Interviewer: A lone tryptophan sits on a strand at the site we are discussing, in a PepSY domain-containing protein from Endozoicomonas.

The target sequence is: MMESKTFFFLVAMFMAFCTSSFAKPPVPVAKPLSHIIKMLEGQGYRPIVDVSMNDGLWVVEAYKGSEKRALKVNPDSGEVVSDRPDD

The starting nanobody, numbered sequentially rather than by an antibody scheme, is: QVQLVESGGGLVQAGDSLTLSCAASGRTISTYAAGWFRQHPGKEREFVASINSKGSLTYYADSVKGRFTISRDDVKNMVYLQMNSLKPEDTAVYYCAAVPRSKLRLYEEAYDYWGQGTQVTVSS

Structure prediction before any mutation:
Amino acid sequence: MMESKTFFFLVAMFMAFCTSSFAKPPVPVAKPLSHIIKMLEGQGYRPIVDVSMNDGLWVVEAYKGSEKRALKVNPDSGEVVSDRPDD
Amino acid sequence: QVQLVESGGGLVQAGDSLTLSCAASGRTISTYAAGWFRQHPGKEREFVASINSKGSLTYYADSVKGRFTISRDDVKNMVYLQMNSLKPEDTAVYYCAAVPRSKLRLYEEAYDYWGQGTQVTVSS
Repeated sequence: MMESKTFFFLVAMFMAFCTSSFAKPPVPVAKPLSHIIKMLEGQGYRPIVDVSMNDGLWVVEAYKGSEKRALKVNPDSGEVVSDRPDD
Repeated sequence: QVQLVESGGGLVQAGDSLTLSCAASGRTISTYAAGWFRQHPGKEREFVASINSKGSLTYYADSVKGRFTISRDDVKNMVYLQMNSLKPEDTAVYYCAAVPRSKLRLYEEAYDYWGQGTQVTVSS
């Protein structure tokens, strides 16, 4: 019977070959979405319900406390430029 | 009305790569947001990755960012999770989820349809 380590190596090599070509993504001028989400959570917007992009701004639906909020966020600065009731 | 079936799980070594597939049936999911979640033994299910209906926006949990990639193929009615540089802490049951909404959905309660899960085990 073949050694299990050898068998797993062969399987892993095939999978790595199919998926291993990625370079690091370029560093954008705008903040990554993950950074924006963490900034919003730190300001008390949680949970974040949905996210989309419209007219160059992040459009975010989230709760702050029990209130549902509709946010527009500048992707470059992370500034919340609009915060309105989402009802 | 949508059924989701995950496949591609298995036993791999730390550092390996693995691609999970999620086959949707019953309806096209081209207008659906989709996501991947995972459940470690004895723990609550946790968010892994999401993609909006257009495929133009994705979001990842910090623990997988830079290693995992979510993608979709609306012609084949499929959602994928490419998992690179796997670690023992990635060992979990992985679930595909979908919802008839266009925007990214970042939490479990936002999803209507769920697969049965596929086991991924990463040995050191």

How should I read the outcomes?

Designer: The structures are computed, so every effect on binding is a prediction, not a measurement. Each round tests a substitution against the incumbent, the best design so far.

Interviewer: What comes of L to Y at position 57, in the binder's CDR2 loop?

Designer: The starting design has no reliable placement on the target, so the leucine's partners are unknown. Tyrosine is predicted to be deleterious, and the placement stays uncertain.

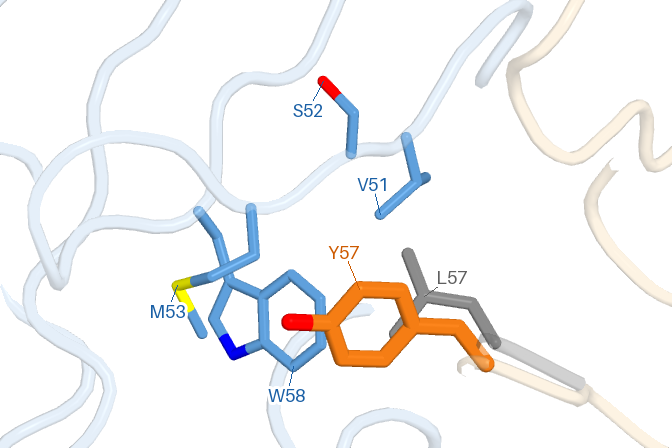
L to Y at position 57, old side chain gray and new orange, with target V51, S52, M53 and W58 in blue. Here and below, any dashes link polar atoms that lie close in one sampled model; a bond that most other predictions lack is treated as absent in the text.

Interviewer: And Y to S at position 59, also in CDR2?

Designer: That is a predicted loss. Neither version docks convincingly, so contacts cannot explain it.

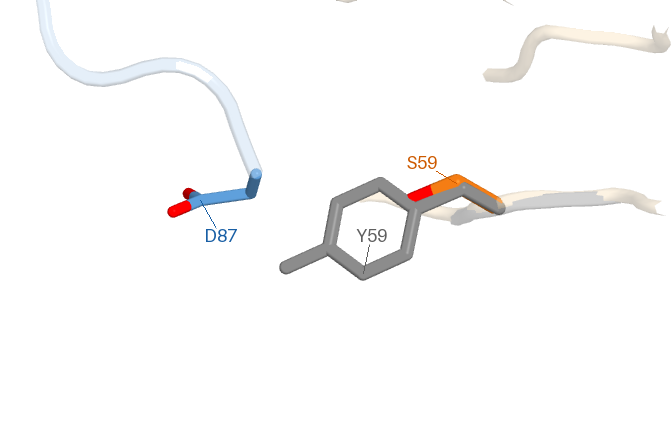
Y to S at position 59, overlaid, with target D87.

Interviewer: In CDR3, what about K to Y at position 103?

Designer: The variant is predicted to bind more weakly, again with no trustworthy contacts before or after.

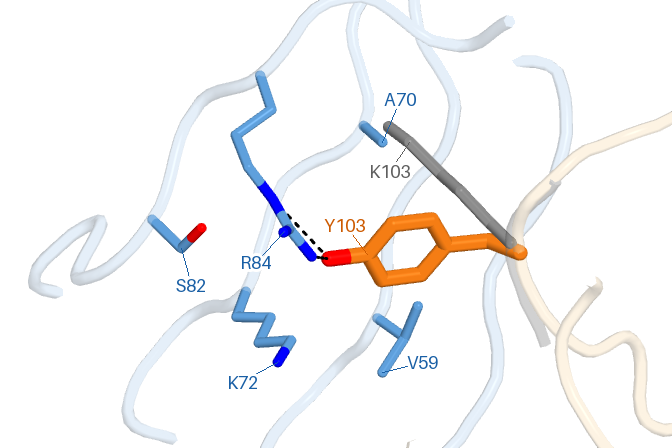
K to Y at position 103, overlaid, with target V59, K72 and R84.

Interviewer: Next door, L to I at position 104?

Designer: Another predicted loss, with no settled interface to interpret. The starting design remains the incumbent.

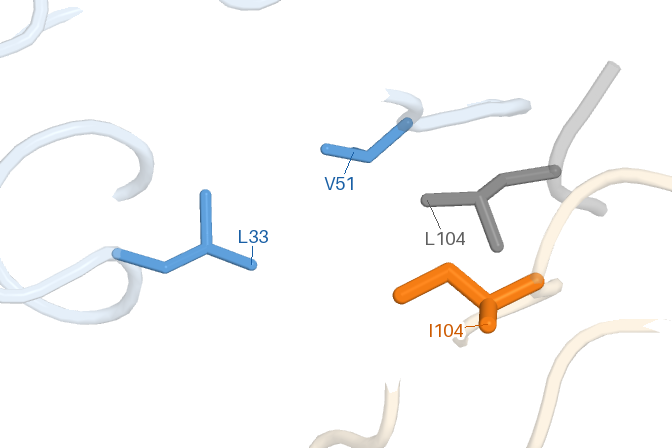
L to I at position 104, with target L33 and V51.

Interviewer: Further along CDR3, Y to L at position 107?

Designer: The tyrosine has no assignable partners. Leucine brings a large predicted gain, and this design becomes the incumbent. The binder now has a well-defined placement, with L107 against target P47 in a loop and V49 on a strand. A smaller aliphatic side chain probably fits this hydrophobic patch better than a bulky ring with a hydroxyl.

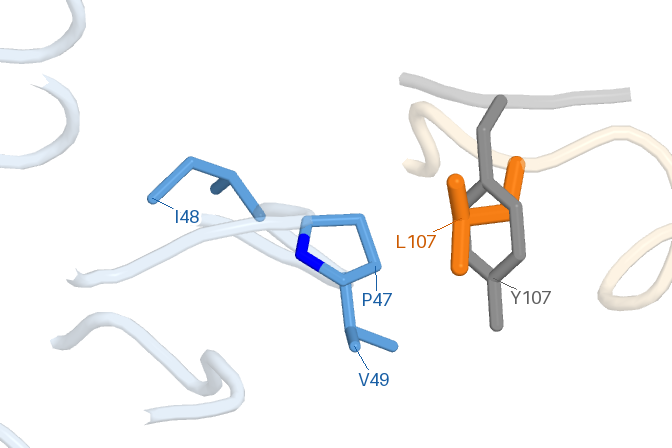
Y to L at position 107, with target P47, I48 and V49.

Interviewer: With L107 in place, how does K to Y at position 103 fare?

Designer: The lysine lies against target D50 and S52. Tyrosine is predicted to be strongly deleterious, and the docking becomes uncertain. A flexible, positive side chain plausibly suits the acidic D50 better, although no salt bridge is modelled between them.

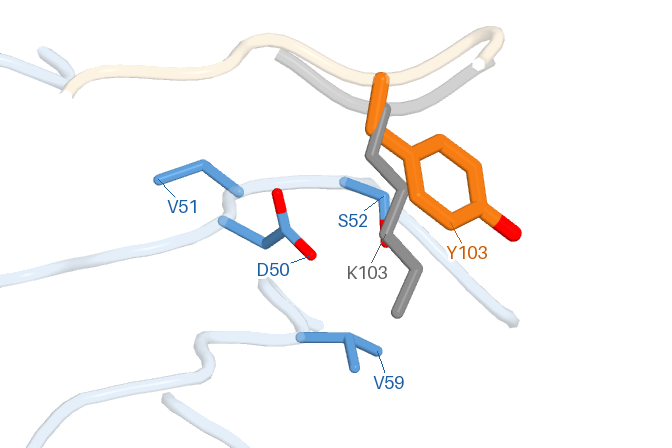
K to Y at position 103, with target D50, V51 and S52.

Interviewer: And L to I at position 104, on this incumbent?

Designer: The leucine rests on target V51, and their backbones share a hydrogen bond. The variant is predicted to bind much more weakly and has no dependable placement. Isoleucine is equally large but branches nearer the backbone, which may disturb that close pairing.

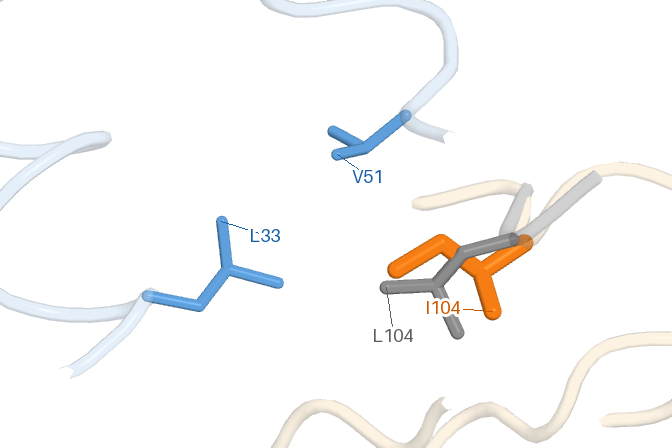
L to I at position 104, with target L33 and V51.

Interviewer: Back in CDR2, Y to I at position 59?

Designer: The tyrosine covers L33, S34 and I37 on a target helix. The result is a large predicted loss, leaving no clear interface. Isoleucine is hydrophobic, but probably lacks the ring's reach and broad face.

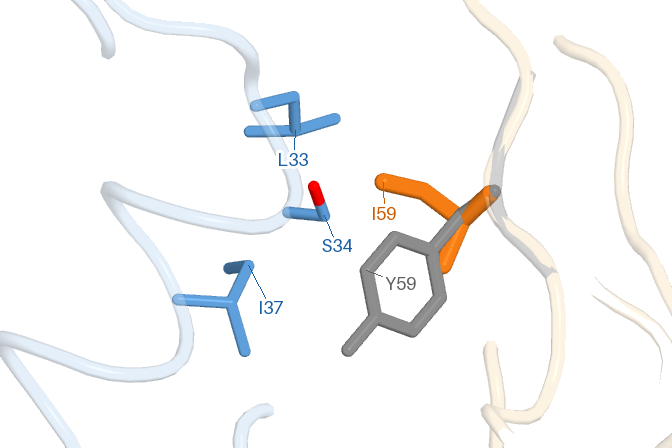
Y to I at position 59, overlaid, with target L33, S34 and I37.

Interviewer: What about L to G at position 104, the residue paired with target V51?

Designer: It is predicted to be strongly deleterious, with the binder's position unresolved. Glycine can still form backbone hydrogen bonds, but offers no side chain to pack and probably loosens the loop.

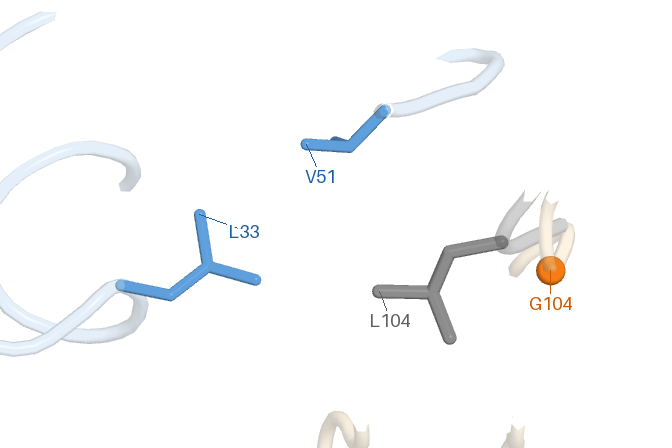
L to G at position 104, overlaid, with target L33 and V51.

Interviewer: And L to G at position 106?

Designer: This CDR3 leucine contacts target I48 and hydrogen-bonds to V49, backbone to backbone. The variant is predicted to bind far more weakly and no longer docks reliably. The leucine likely both buries I48 and steadies its own backbone for pairing.

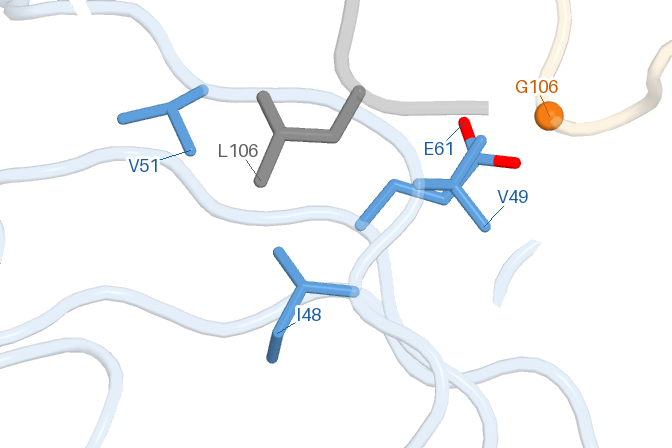
L to G at position 106, overlaid, with target I48, V49 and V51.

Interviewer: Between those leucines, R to Y at position 105?

Designer: The arginine lies against target D50 and forms a salt bridge with it. Tyrosine gives a large predicted loss and no credible placement. Removing the charge that complements D50 is the likely cause.

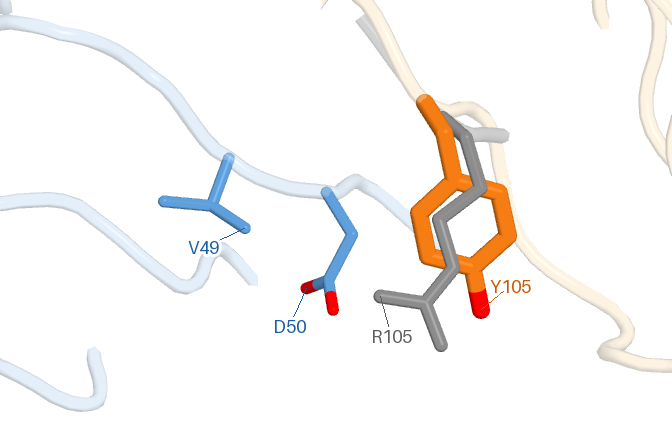
R to Y at position 105, overlaid, with target V49 and D50.

Interviewer: How about R to H at position 105, at that same salt bridge?

Designer: That too is predicted to be strongly deleterious, and its contacts are uncertain. Histidine is shorter and mostly uncharged at neutral pH, so it probably cannot stand in for arginine.

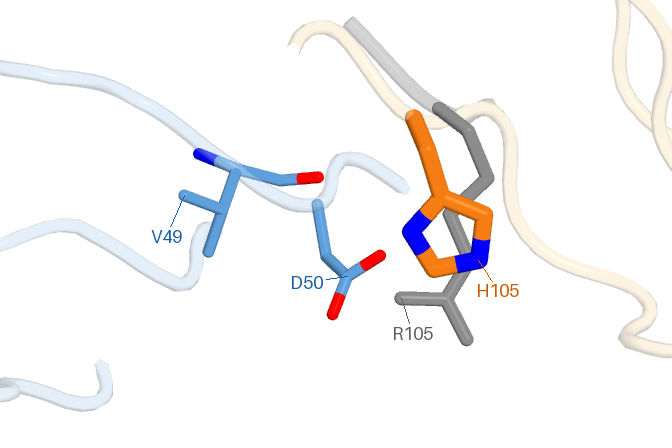
R to H at position 105, with target V49 and D50.

Interviewer: What happens with Y to V at position 59, where the ring meets the target helix?

Designer: The design is predicted to bind much more weakly, without a defined orientation. Like isoleucine, valine seems too short to span target L33, S34 and I37.

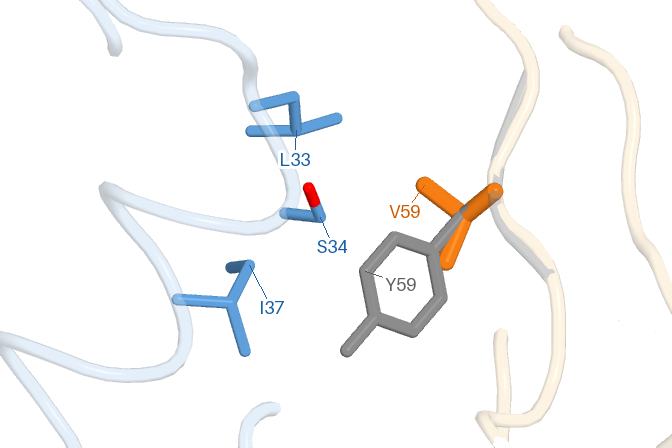
Y to V at position 59, overlaid, with target L33, S34 and I37.

Interviewer: And L to E at position 57?

Designer: The leucine touches target S52 and that lone tryptophan, W58. Glutamate brings a large predicted loss, and the interface becomes ill-defined. Pressing a carboxylate against an aromatic surface likely strips away its water with little in return.

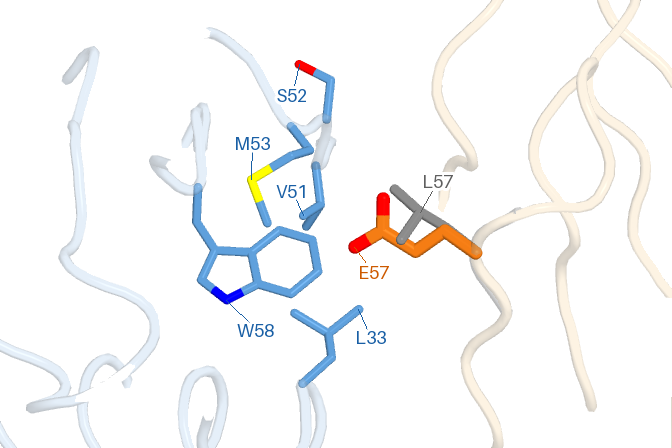
L to E at position 57, overlaid, with target S52, M53 and W58.

Interviewer: In CDR3, what about R to S at position 101?

Designer: The arginine has no consistent contact with the target. The variant is predicted to bind much more tightly and becomes the incumbent. Serine has no lasting contact either, while binder K103 stops packing against target S52, and binder R105 against target D50. The contacts do not explain the gain, though a small, neutral residue might help the loop adopt its bound shape.

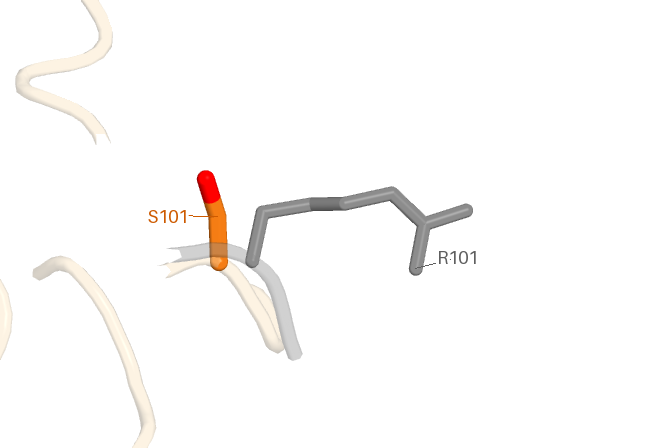
R to S at position 101, with no target residue close enough to draw.

Interviewer: In CDR2, T to L at position 58?

Designer: The threonine only grazes target L33. The substitution is predicted to be neutral, so the incumbent keeps threonine. Leucine brushes L33 just as lightly, suggesting that its extra hydrophobic surface goes unused.

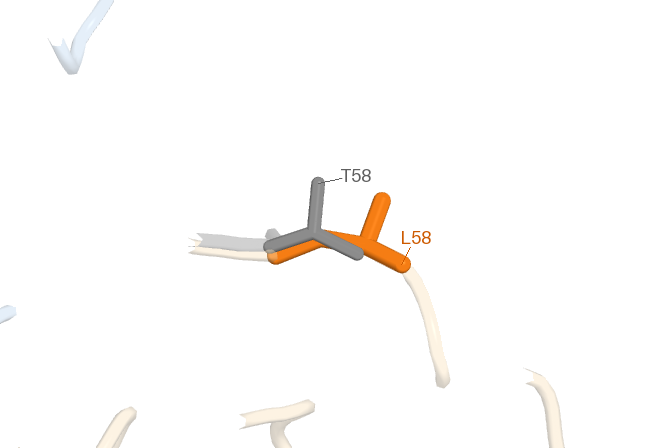
T to L at position 58, with no target residue close enough to draw.

Interviewer: What about L to Q at position 104?

Designer: The leucine still has its packing and backbone hydrogen bond with target V51. Glutamine is predicted to be strongly deleterious, and the docking loses definition. A polar amide probably suits valine poorly. Together with isoleucine and glycine, this suggests that both shape and hydrophobicity matter here.

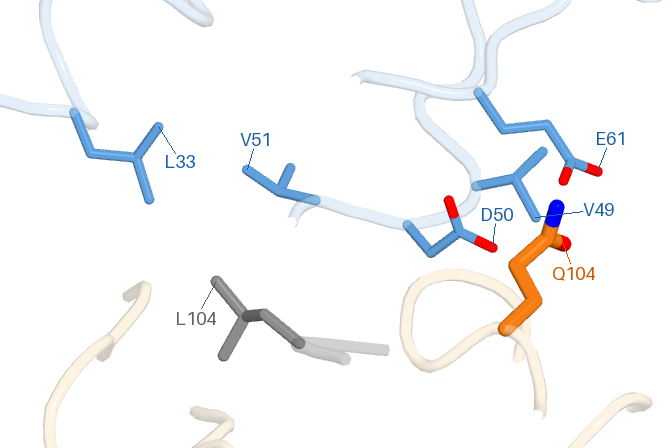
L to Q at position 104, overlaid, with target L33, V49 and V51.

Interviewer: And L to I at position 57?

Designer: In this incumbent, the leucine rests only on target W58. Isoleucine is predicted to be beneficial and is kept. It touches both S52 and W58, and binder K103 regains its contact with target S52. The different branching may fit these strands more snugly while keeping the contact nonpolar.

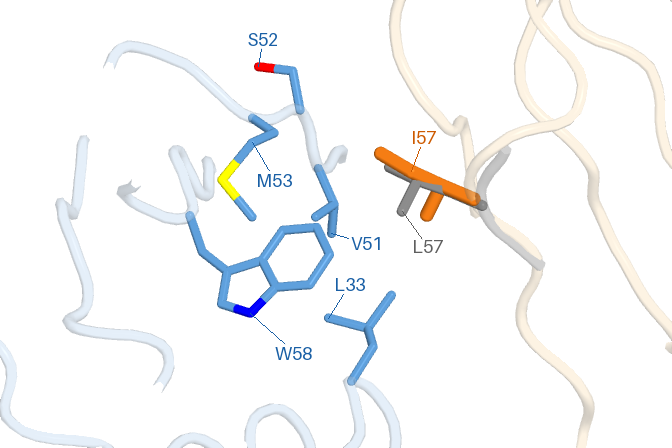
L to I at position 57, with target V51, S52, M53 and W58.

Interviewer: Which design comes out best overall?

Designer: The one combining Y to L at position 107, R to S at position 101 and L to I at position 57. It is predicted to bind far more tightly than the start, with a confidently modelled interface.

Its sequence is: QVQLVESGGGLVQAGDSLTLSCAASGRTISTYAAGWFRQHPGKEREFVASINSKGSITYYADSVKGRFTISRDDVKNMVYLQMNSLKPEDTAVYYCAAVPSSKLRLLEEAYDYWGQGTQVTVSS

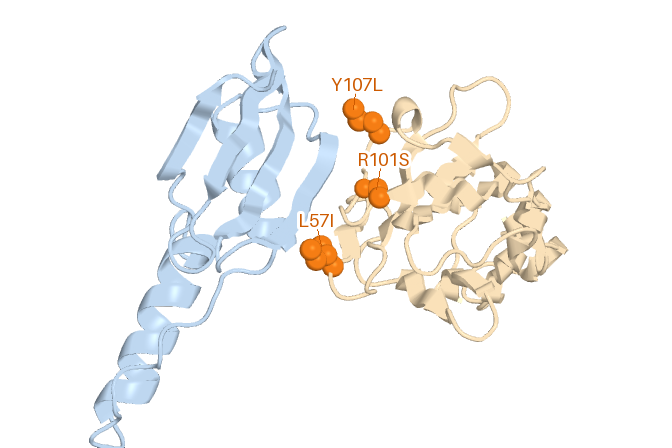
The whole final complex, target pale blue and binder pale orange, with side chains that differ from the start as orange spheres.

Interviewer: So what does this target want from a binder?

Designer: The predictions favor a CDR3 that pairs with the target's strand, with binder L104 and L106 making backbone hydrogen bonds to V51 and V49 and packing against V51 and I48. They favor leucine over tyrosine at binder position 107, against target P47 and V49, and lysine at 103, beside target D50 and S52. Arginine is preferred at 105, although its earlier salt bridge is not among the final contacts. Serine is preferred to arginine at 101, apparently indirectly.

In CDR2, they favor isoleucine at 57 against target S52 and W58, and tyrosine at 59 against target S34 and I37. In the binder's framework, D62 forms a salt bridge with target K38 and K65 hydrogen-bonds to target S34, though no round tests either.

They argue against glycine in the pairing segment, isoleucine or glutamine at 104, rings in place of the positive residues at 103 and 105, smaller side chains at 59, and a negative charge facing the target's tryptophan.